Interviewer: How does a nanobody grip a patch of methionines and aromatic rings interspersed with charged side chains? That is the problem posed by this site on a TfoX N-terminal domain-containing protein from Microbacterium.

The target sequence is: MGPDARTVFDDIAAEYMMLPGVDIGPMFGSEGLRIRGKVFAFLGYRSGLIAKLPEERVTALERTGRAERMTMRGRAMREWVFAGPDALDLWPDIVAEAYAFVDRITPR

The starting nanobody is: QLQLVESGGGLVQAGGSMRLSCAASRNIDSVMMGWHRQAPGKQRELVAKIDDTYTAYADSVKGRFTISRDNTKNTVYLQMNSLKVEDTAVYYCAALDLGDGGEYWGQGTQVTVSS

This is the structural model for those sequences.
């Protein structure tokens, strides 16, 4: 029996909440990490991590077989990855990449 | 930018029903939607949320309220039945747009339940 997804996400989030400009959005029960108002990671459906990454990084993660490109209404999201609770070991690195990416692309 | 406009609020007697609508300014295919409310003197609270097909509700409204979406009309609904005085609040439509990572809020619509 391993740690549950909620606990892992909350532990990761606590680290990022210490950084300037990072907060948690009130929508969806306080589960969306934001940098200057833009969500970069959240705990979504089926207790999976959903995070915003460059398209090439999403593709690379898909090729490992341990993460998926997120879909909505049958449409693949170019810059959103889904990593389920069976890949909890990937979550810290995915969140770090998402933070760096969204920080870089979000105007100050 | 995503604009959200709520409608359907007003005065209703306890035990009655009311349907709120939230019209989005563009398609919502990649948008997660929800309803929040804020009663006088209280914190804003989540009422209901919907992504593609998955819905969730606050315990205080389960069995009485239903969230739904019609993506062809870019609209999300909140059907409120068996209304109670305690449901009196400003109701806000909210969205997380996965396309730009942004969160968007409507200006709110007042619901007043009289006994």
């Amino acid at each position: 029996m391993g740690p549950d997804a909620r606990t892992v996400f909350d532990d990761i989030a606590a680290e990022y909440m210490m950084l300037p400009g990072v907060d948690i959005g009130p929508m969806f029960g306080s589960e969306g990490l934001r940098i200057r108002g833009k969500v970069f990671a959240f705990l979504g459906y089926r207790s999976g991590l959903i995070a915003k990454l460059p398209e090439e990084r999403v593709t690379a993660l898909e090729r490992t077989g341990r993460a998926e490109r997120m879909t909505m209404r049958g449409r693949a999201m170019r810059e959103w990855v889904f990593a389920g609770p069976d890949a909890l070991d990937l979550w810290p690195d995915i969140v770090a990449e998402a933070y760096a990416f969204v920080d870089r692309i979000t105007p100050r | 930018q995503l604009q959200l406009v709520e409608s359907g609020g007003g005065l209703v007697q306890a035990g009655g029903s009311m349907r709120l609508s939230c019209a989005a300014s563009r398609n919502i295919d990649s948008v997660m939607m929800g309803w929040h409310r804020q009663a006088p003197g209280k914190q804003r609270e989540l009422v209901a949320k919907i992504d593609d097909t998955y819905t969730a509700y606050a315990d205080s409204v389960k069995g009485r309220f239903t969230i739904s979406r019609d993506n062809t009309k870019n609209t999300v609904y909140l059907q409120m039945n068996s209304l109670k005085v305690e449901d009196t609040a400003v109701y806000y439509c909210a969205a997380l747009d996965l396309g730009d990572g942004g969160e968007y809020w409507g200006q709110g619509t007042q619901v007043t339940v009289s006994s």

Designer: Every structure and binding outcome here is computed, with nothing measured. Numbering runs sequentially along each chain, not by an antibody scheme.

Interviewer: Binder Met32 in CDR1 touches target Phe28 and Phe42, and binder Lys49 in CDR2 also meets Phe28. Is Met32Val+Lys49Phe predicted to hold the target more firmly than the starting design, our reference?

Designer: No, less firmly. Val32 keeps only target Phe28, and Phe49 finds no steady partner. Poorer coverage of the rings may be responsible, but neither substitution can be blamed alone.

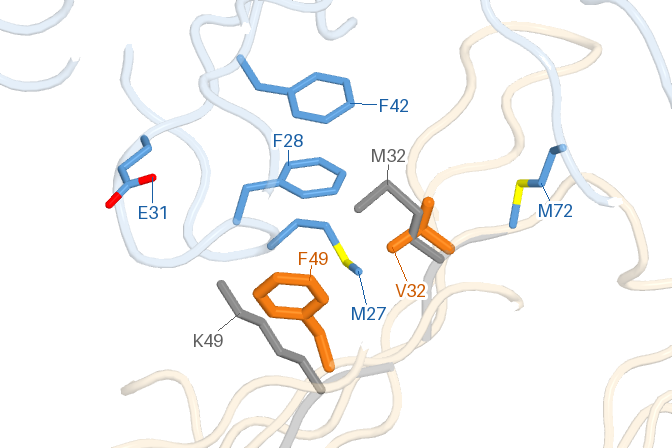
Met32Val+Lys49Phe near target Phe28 and Phe42, with old side chains gray, new ones orange and target residues blue. The close-ups each come from a single predicted structure, whose polar contacts are dashed; only those that persist from model to model count as bonds in the text.

Interviewer: Binder Asp52 in CDR2 rests against target Arg73 and hydrogen-bonds to its backbone. How does Asp52Tyr change predicted affinity?

Designer: It probably leaves it unchanged. The tyrosine lies against target Met72 instead, perhaps offsetting the lost bond.

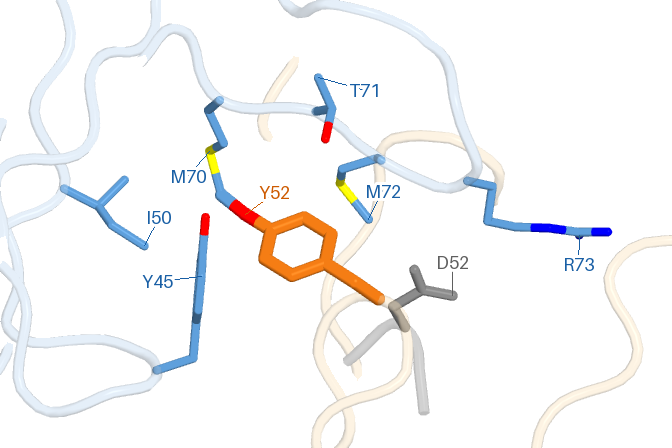
Asp52Tyr near target Met72 and Arg73.

Interviewer: Binder Ser30 in CDR1 touches target Met77. Is modelled binding preserved, improved or reduced following Ser30Gly?

Designer: Reduced. Glycine only grazes target Met72, Arg75 and Met77, while binder His36 shifts from target Met27 to Phe28. Removing the side chain may cost packing and loosen the loop.

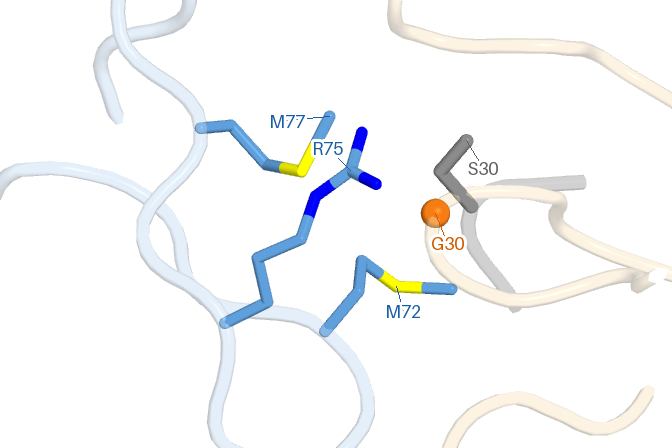
Ser30Gly near target Met72, Arg75 and Met77.

Interviewer: In the binder's CDR3, Ala95 grazes target Met27, and Gly101 shares a backbone hydrogen bond with target Val39. Is Ala95Thr+Gly101Tyr expected to bind more firmly than the reference?

Designer: No, less firmly. Thr95 still hardly reaches Met27. Tyr101 meets target Lys38, Lys52, Trp80, Val102 and Ile105 and hydrogen-bonds to Thr106, but the Val39 bond disappears. That pairing may outweigh the added packing, though the threonine could also be costly.

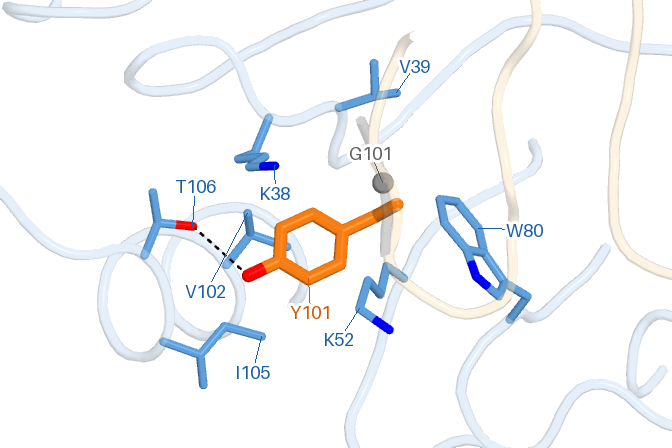
Gly101Tyr near target Lys38, Val39, Trp80 and Thr106.

Interviewer: Binder Leu96 in CDR3 nestles against target Phe28, Val39 and Phe42. What does Leu96Asp do to predicted affinity?

Designer: It probably lowers it sharply. No reliable bound arrangement emerges, so there are no new contacts to describe. The likely problem is a carboxylate giving up water to sit among nonpolar groups.

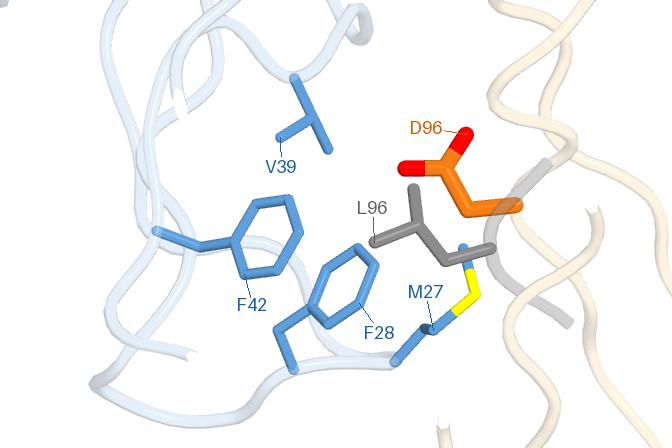
Leu96Asp near target Phe28, Val39 and Phe42.

Interviewer: Binder Val31 in CDR1 only brushes target Met72. Does Val31Leu preserve, improve or reduce computed binding?

Designer: It preserves it. Leucine makes the same marginal contact, suggesting this side chain contributes little directly, although binder Met32 slips off target Phe28.

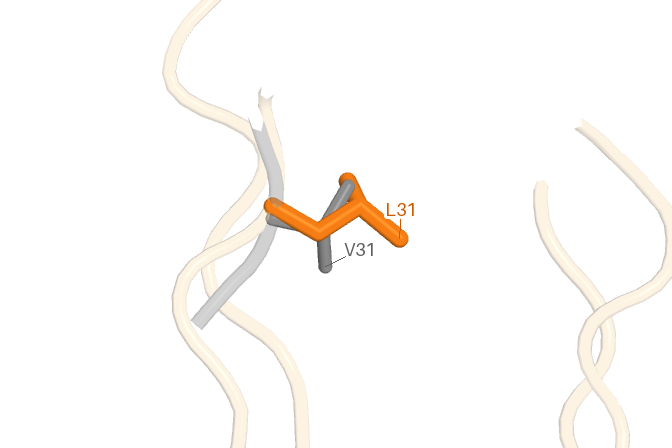
Val31Leu, with no target residue close enough to be drawn.

Interviewer: Back to binder Asp52 and its bond to target Arg73. I'm curious whether Asp52Gln is predicted to grip more firmly.

Designer: No, about as firmly. Glutamine hydrogen-bonds to target Thr71 and touches both it and Met72, apparently an even exchange.

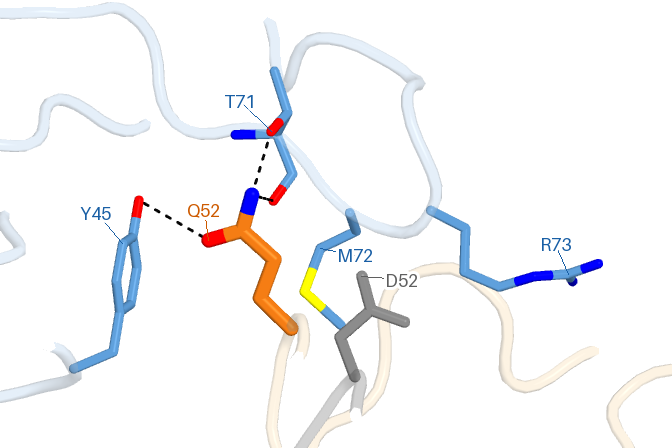
Asp52Gln near target Thr71, Met72 and Arg73.

Interviewer: And how does Asp52Thr, replacing that same partner of target Arg73, change expected affinity?

Designer: It probably leaves it unchanged. Threonine gives up the bond and leans on target Met72. In this background the position seems tolerant, and the starting design remains the reference.

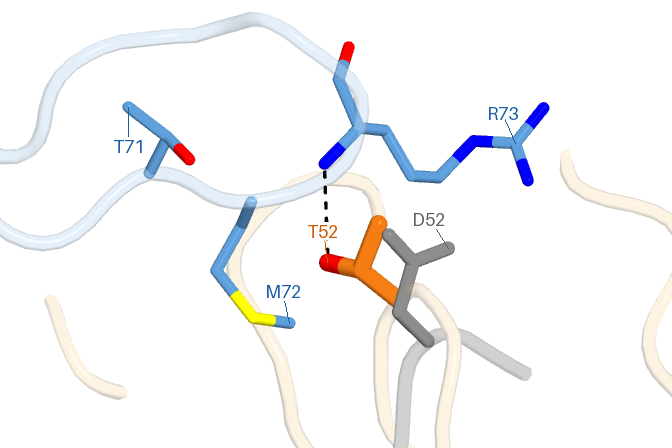
Asp52Thr near target Thr71, Met72 and Arg73.

Interviewer: Binder Lys49 touches target Phe28. Binder Leu98 in CDR3 sits among target Phe42, Met70, Met72, Met77 and Trp80, its backbone bonded to Trp80. Is predicted binding preserved, improved or reduced with Lys49Leu+Leu98Val?

Designer: Reduced. Leu49 keeps target Phe28 and adds Tyr45, while Val98 loses Phe42 but retains the rest. Valine may fill the pocket less well, though this pair cannot establish that.

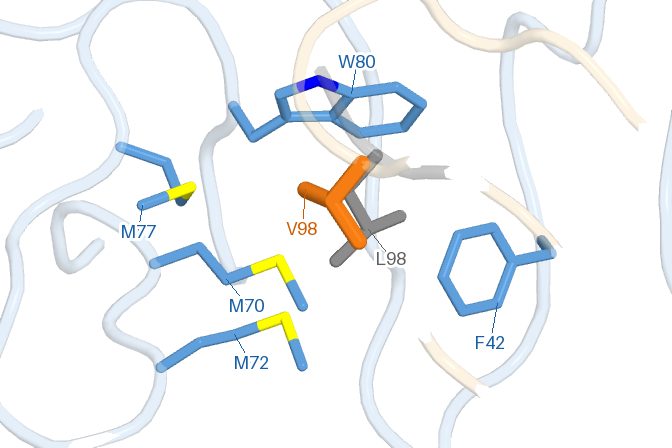
Leu98Val near target Phe42, Met70, Met72, Met77 and Trp80.

Interviewer: Binder Gly101 offers just its backbone bond to target Val39. Is the target held more firmly in the Gly101Ser prediction?

Designer: Yes, more firmly, and this mutant becomes the reference. Serine keeps that bond, adds another to the Val39 backbone and fits against target Lys38 and Val39. A small polar side chain seems to reinforce the pairing that the tyrosine mutant loses.

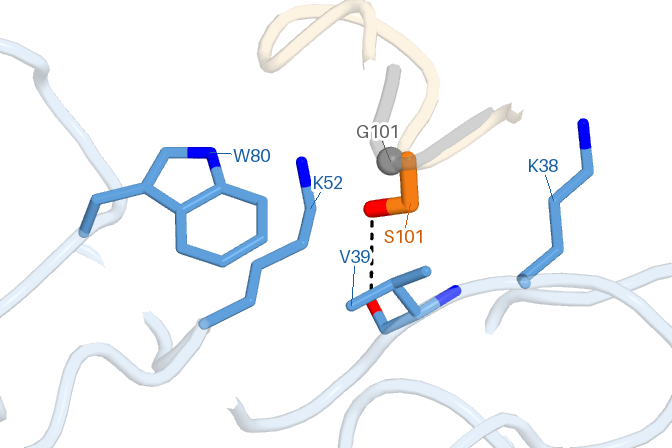
Gly101Ser near target Lys38 and Val39.

Interviewer: Binder Leu98 occupies the methionine pocket. Binder Glu103 in CDR3 touches target Met27 and Val39, bonds to the Met27 backbone and forms a salt bridge with Arg34. How does Leu98Glu+Glu103Tyr change modelled affinity?

Designer: It probably lowers it greatly. Glu98 gains a backbone bond to target Lys52 but loses Met70 and Met72. Tyr103 lies along target Pro26, Met27 and Phe28, with no salt bridge. Putting charge into an oily pocket and removing it beside an arginine could both hurt.

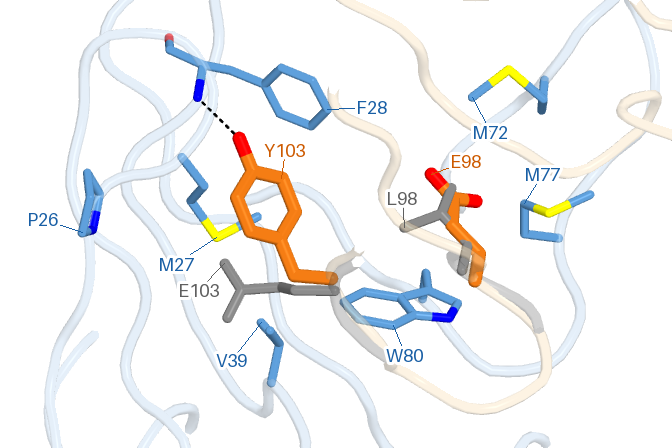
Leu98Glu+Glu103Tyr near target Met27, Phe28, Met77 and Trp80.

Interviewer: Take Leu98Val alone, where the leucine meets target Met70, Met72, Met77 and Trp80. Is computed binding preserved, improved or reduced?

Designer: Greatly reduced. Valine keeps the backbone bond to Trp80 but no longer reaches Met70, and contacts around target Arg73 rearrange. Being hydrophobic is apparently not enough here without leucine's length.

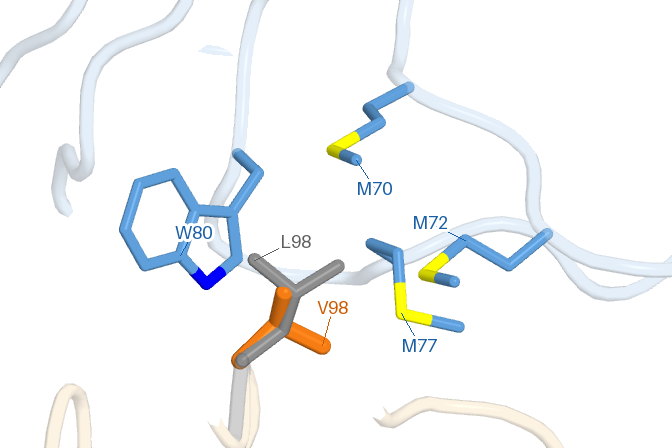
Leu98Val near target Met70, Met72, Met77 and Trp80.

Interviewer: Binder Val31 skims target Met72, and binder Asp51 in CDR2 rests on it. Should we expect Val31Ile+Asp51Ile to bind more firmly than the reference?

Designer: Yes, the prediction is firmer, and both substitutions join Ser101 in the reference. Ile31 stays peripheral, while Ile51 settles on target Gly44 and Tyr45. The salt bridge to target Arg73 passes from binder Asp52 to Asp29. The nonpolar packing of Ile51 is a plausible cause, but no mutant isolates it.

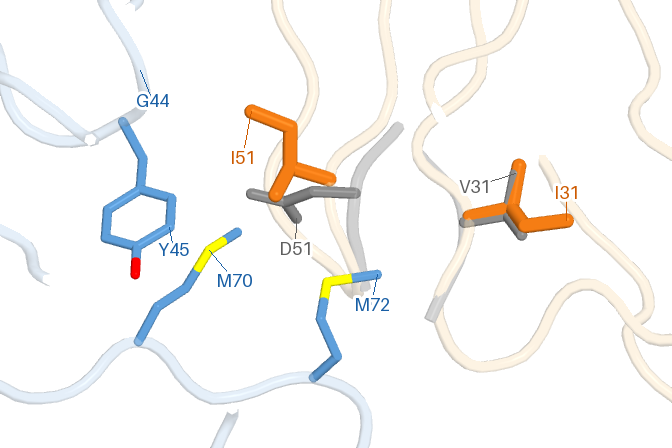
Val31Ile+Asp51Ile near target Gly44, Tyr45 and Met72.

Interviewer: Binder Asp100 in CDR3 hydrogen-bonds through its backbone to target Lys38. How does Asp100Arg affect predicted affinity?

Designer: It probably lowers it a great deal. Arginine scarcely contacts Lys38, and binder Glu103 loses its bonds to the backbone of target Met27 and Phe28. A positive charge near the lysine may push the loop out of place.

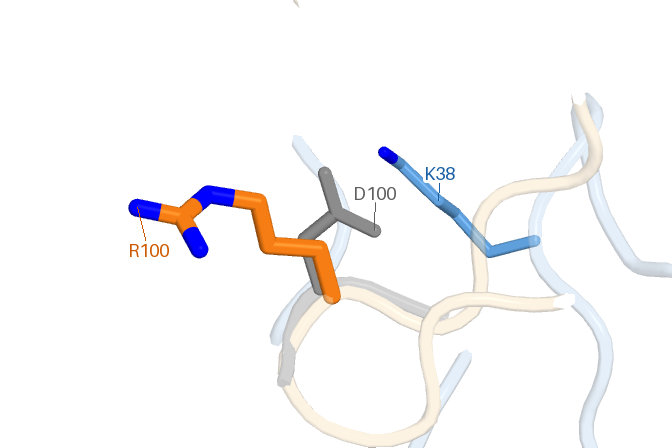
Asp100Arg near target Lys38.

Interviewer: Binder Asp52 now touches target Met72 and bonds to the Arg73 backbone. In this reference, does Asp52Thr preserve, improve or reduce modelled binding?

Designer: It reduces it severely, despite being neutral earlier. Threonine touches target Tyr45 and Met72 but drops the bond, and binder Asp29 loses its salt bridge to Arg73. With isoleucines at binder positions 31 and 51, the aspartate may matter more for holding that target loop.

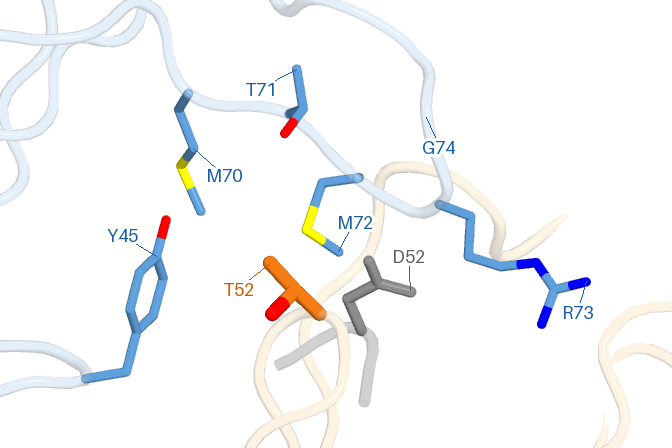
Asp52Thr near target Tyr45, Met72 and Arg73.

Interviewer: Binder Met32 lies against target Phe28 and Phe42. Does Met32Ile give a firmer predicted hold?

Designer: Yes, firmer, so Ile32 enters the reference. It touches the same rings, so the contacts alone don't explain the gain. Isoleucine may offer a less flexible surface while still reaching Phe42, which valine misses in the earlier double mutant.

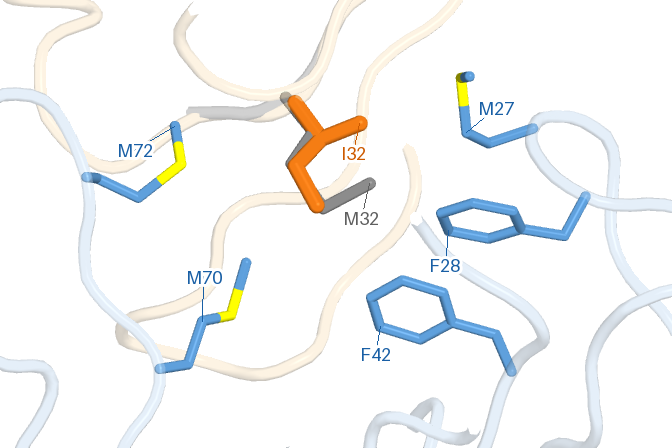
Met32Ile near target Phe28 and Phe42.

Interviewer: With binder Asp52 still on target Met72 and the Arg73 backbone, how does Asp52Glu change computed affinity?

Designer: It probably leaves it unchanged. Glutamate keeps the charge and both contacts, which may be why it is tolerated. The reference retains aspartate.

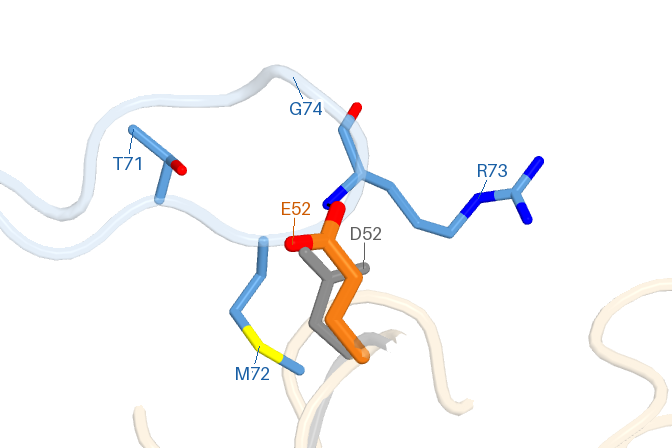
Asp52Glu near target Met72 and Arg73.

Interviewer: Binder Ala95 makes only glancing contact with target Met27. Is predicted binding preserved, improved or reduced after Ala95Leu?

Designer: Reduced. Leucine gains no real purchase on Met27. Binder His36 loses its bond to target Pro26, and binder Ile51 leaves target Gly44. The bulk may disturb the nanobody's own packing, which would also fit the mutant containing Thr95.

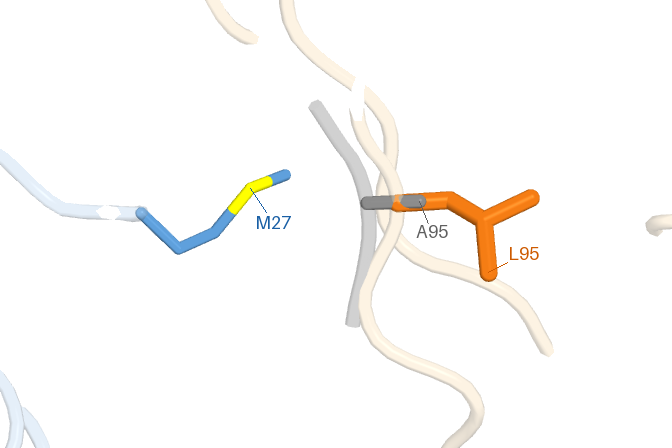
Ala95Leu near target Met27.

Interviewer: Which design comes out best overall?

Designer: Val31Ile+Met32Ile+Asp51Ile+Gly101Ser, which is predicted to bind far better than the start and has a confidently modelled interface.

Its sequence is: QLQLVESGGGLVQAGGSMRLSCAASRNIDSIIMGWHRQAPGKQRELVAKIIDTYTAYADSVKGRFTISRDNTKNTVYLQMNSLKVEDTAVYYCAALDLGDSGEYWGQGTQVTVSS

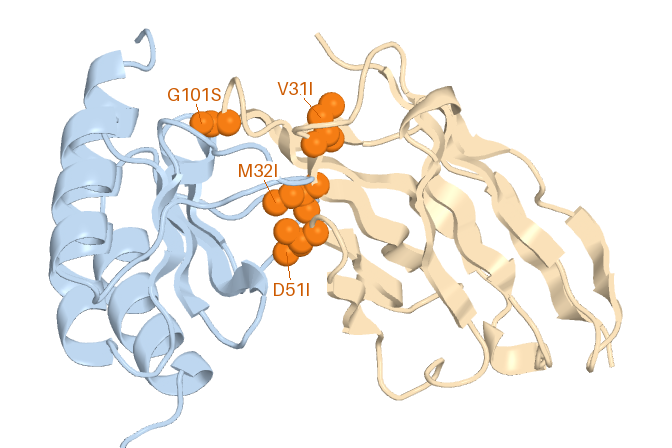
The final complex, with the target pale blue, the binder pale orange and side chains that differ from the start as orange spheres.

Interviewer: So what does this target want from a binder?

Designer: The predictions favor a nonpolar center with well-matched shapes. That means binder Leu96 and Ile32 against target Phe28 and Phe42, and binder Leu98 reaching among target Met70, Met72, Met77 and Trp80. Binder Ile51 on target Gly44 and Tyr45 is favored too, though only seen together with Ile31.

Around that center, they favor a small polar residue at binder position 101 that keeps the backbone pairing with target Val39. They also favor acidic binder residues facing the basic rim: Asp100 by target Lys38, Glu103 by target Arg34, and Asp29 plus aspartate or glutamate at 52 by target Arg73.

They argue against charge at binder position 96 and probably 98, a shorter side chain at 98, arginine at 100, glycine at 30, and bulk at 95 and possibly 101. And as position 52 shows, a substitution tolerated in one design can become costly once other residues change.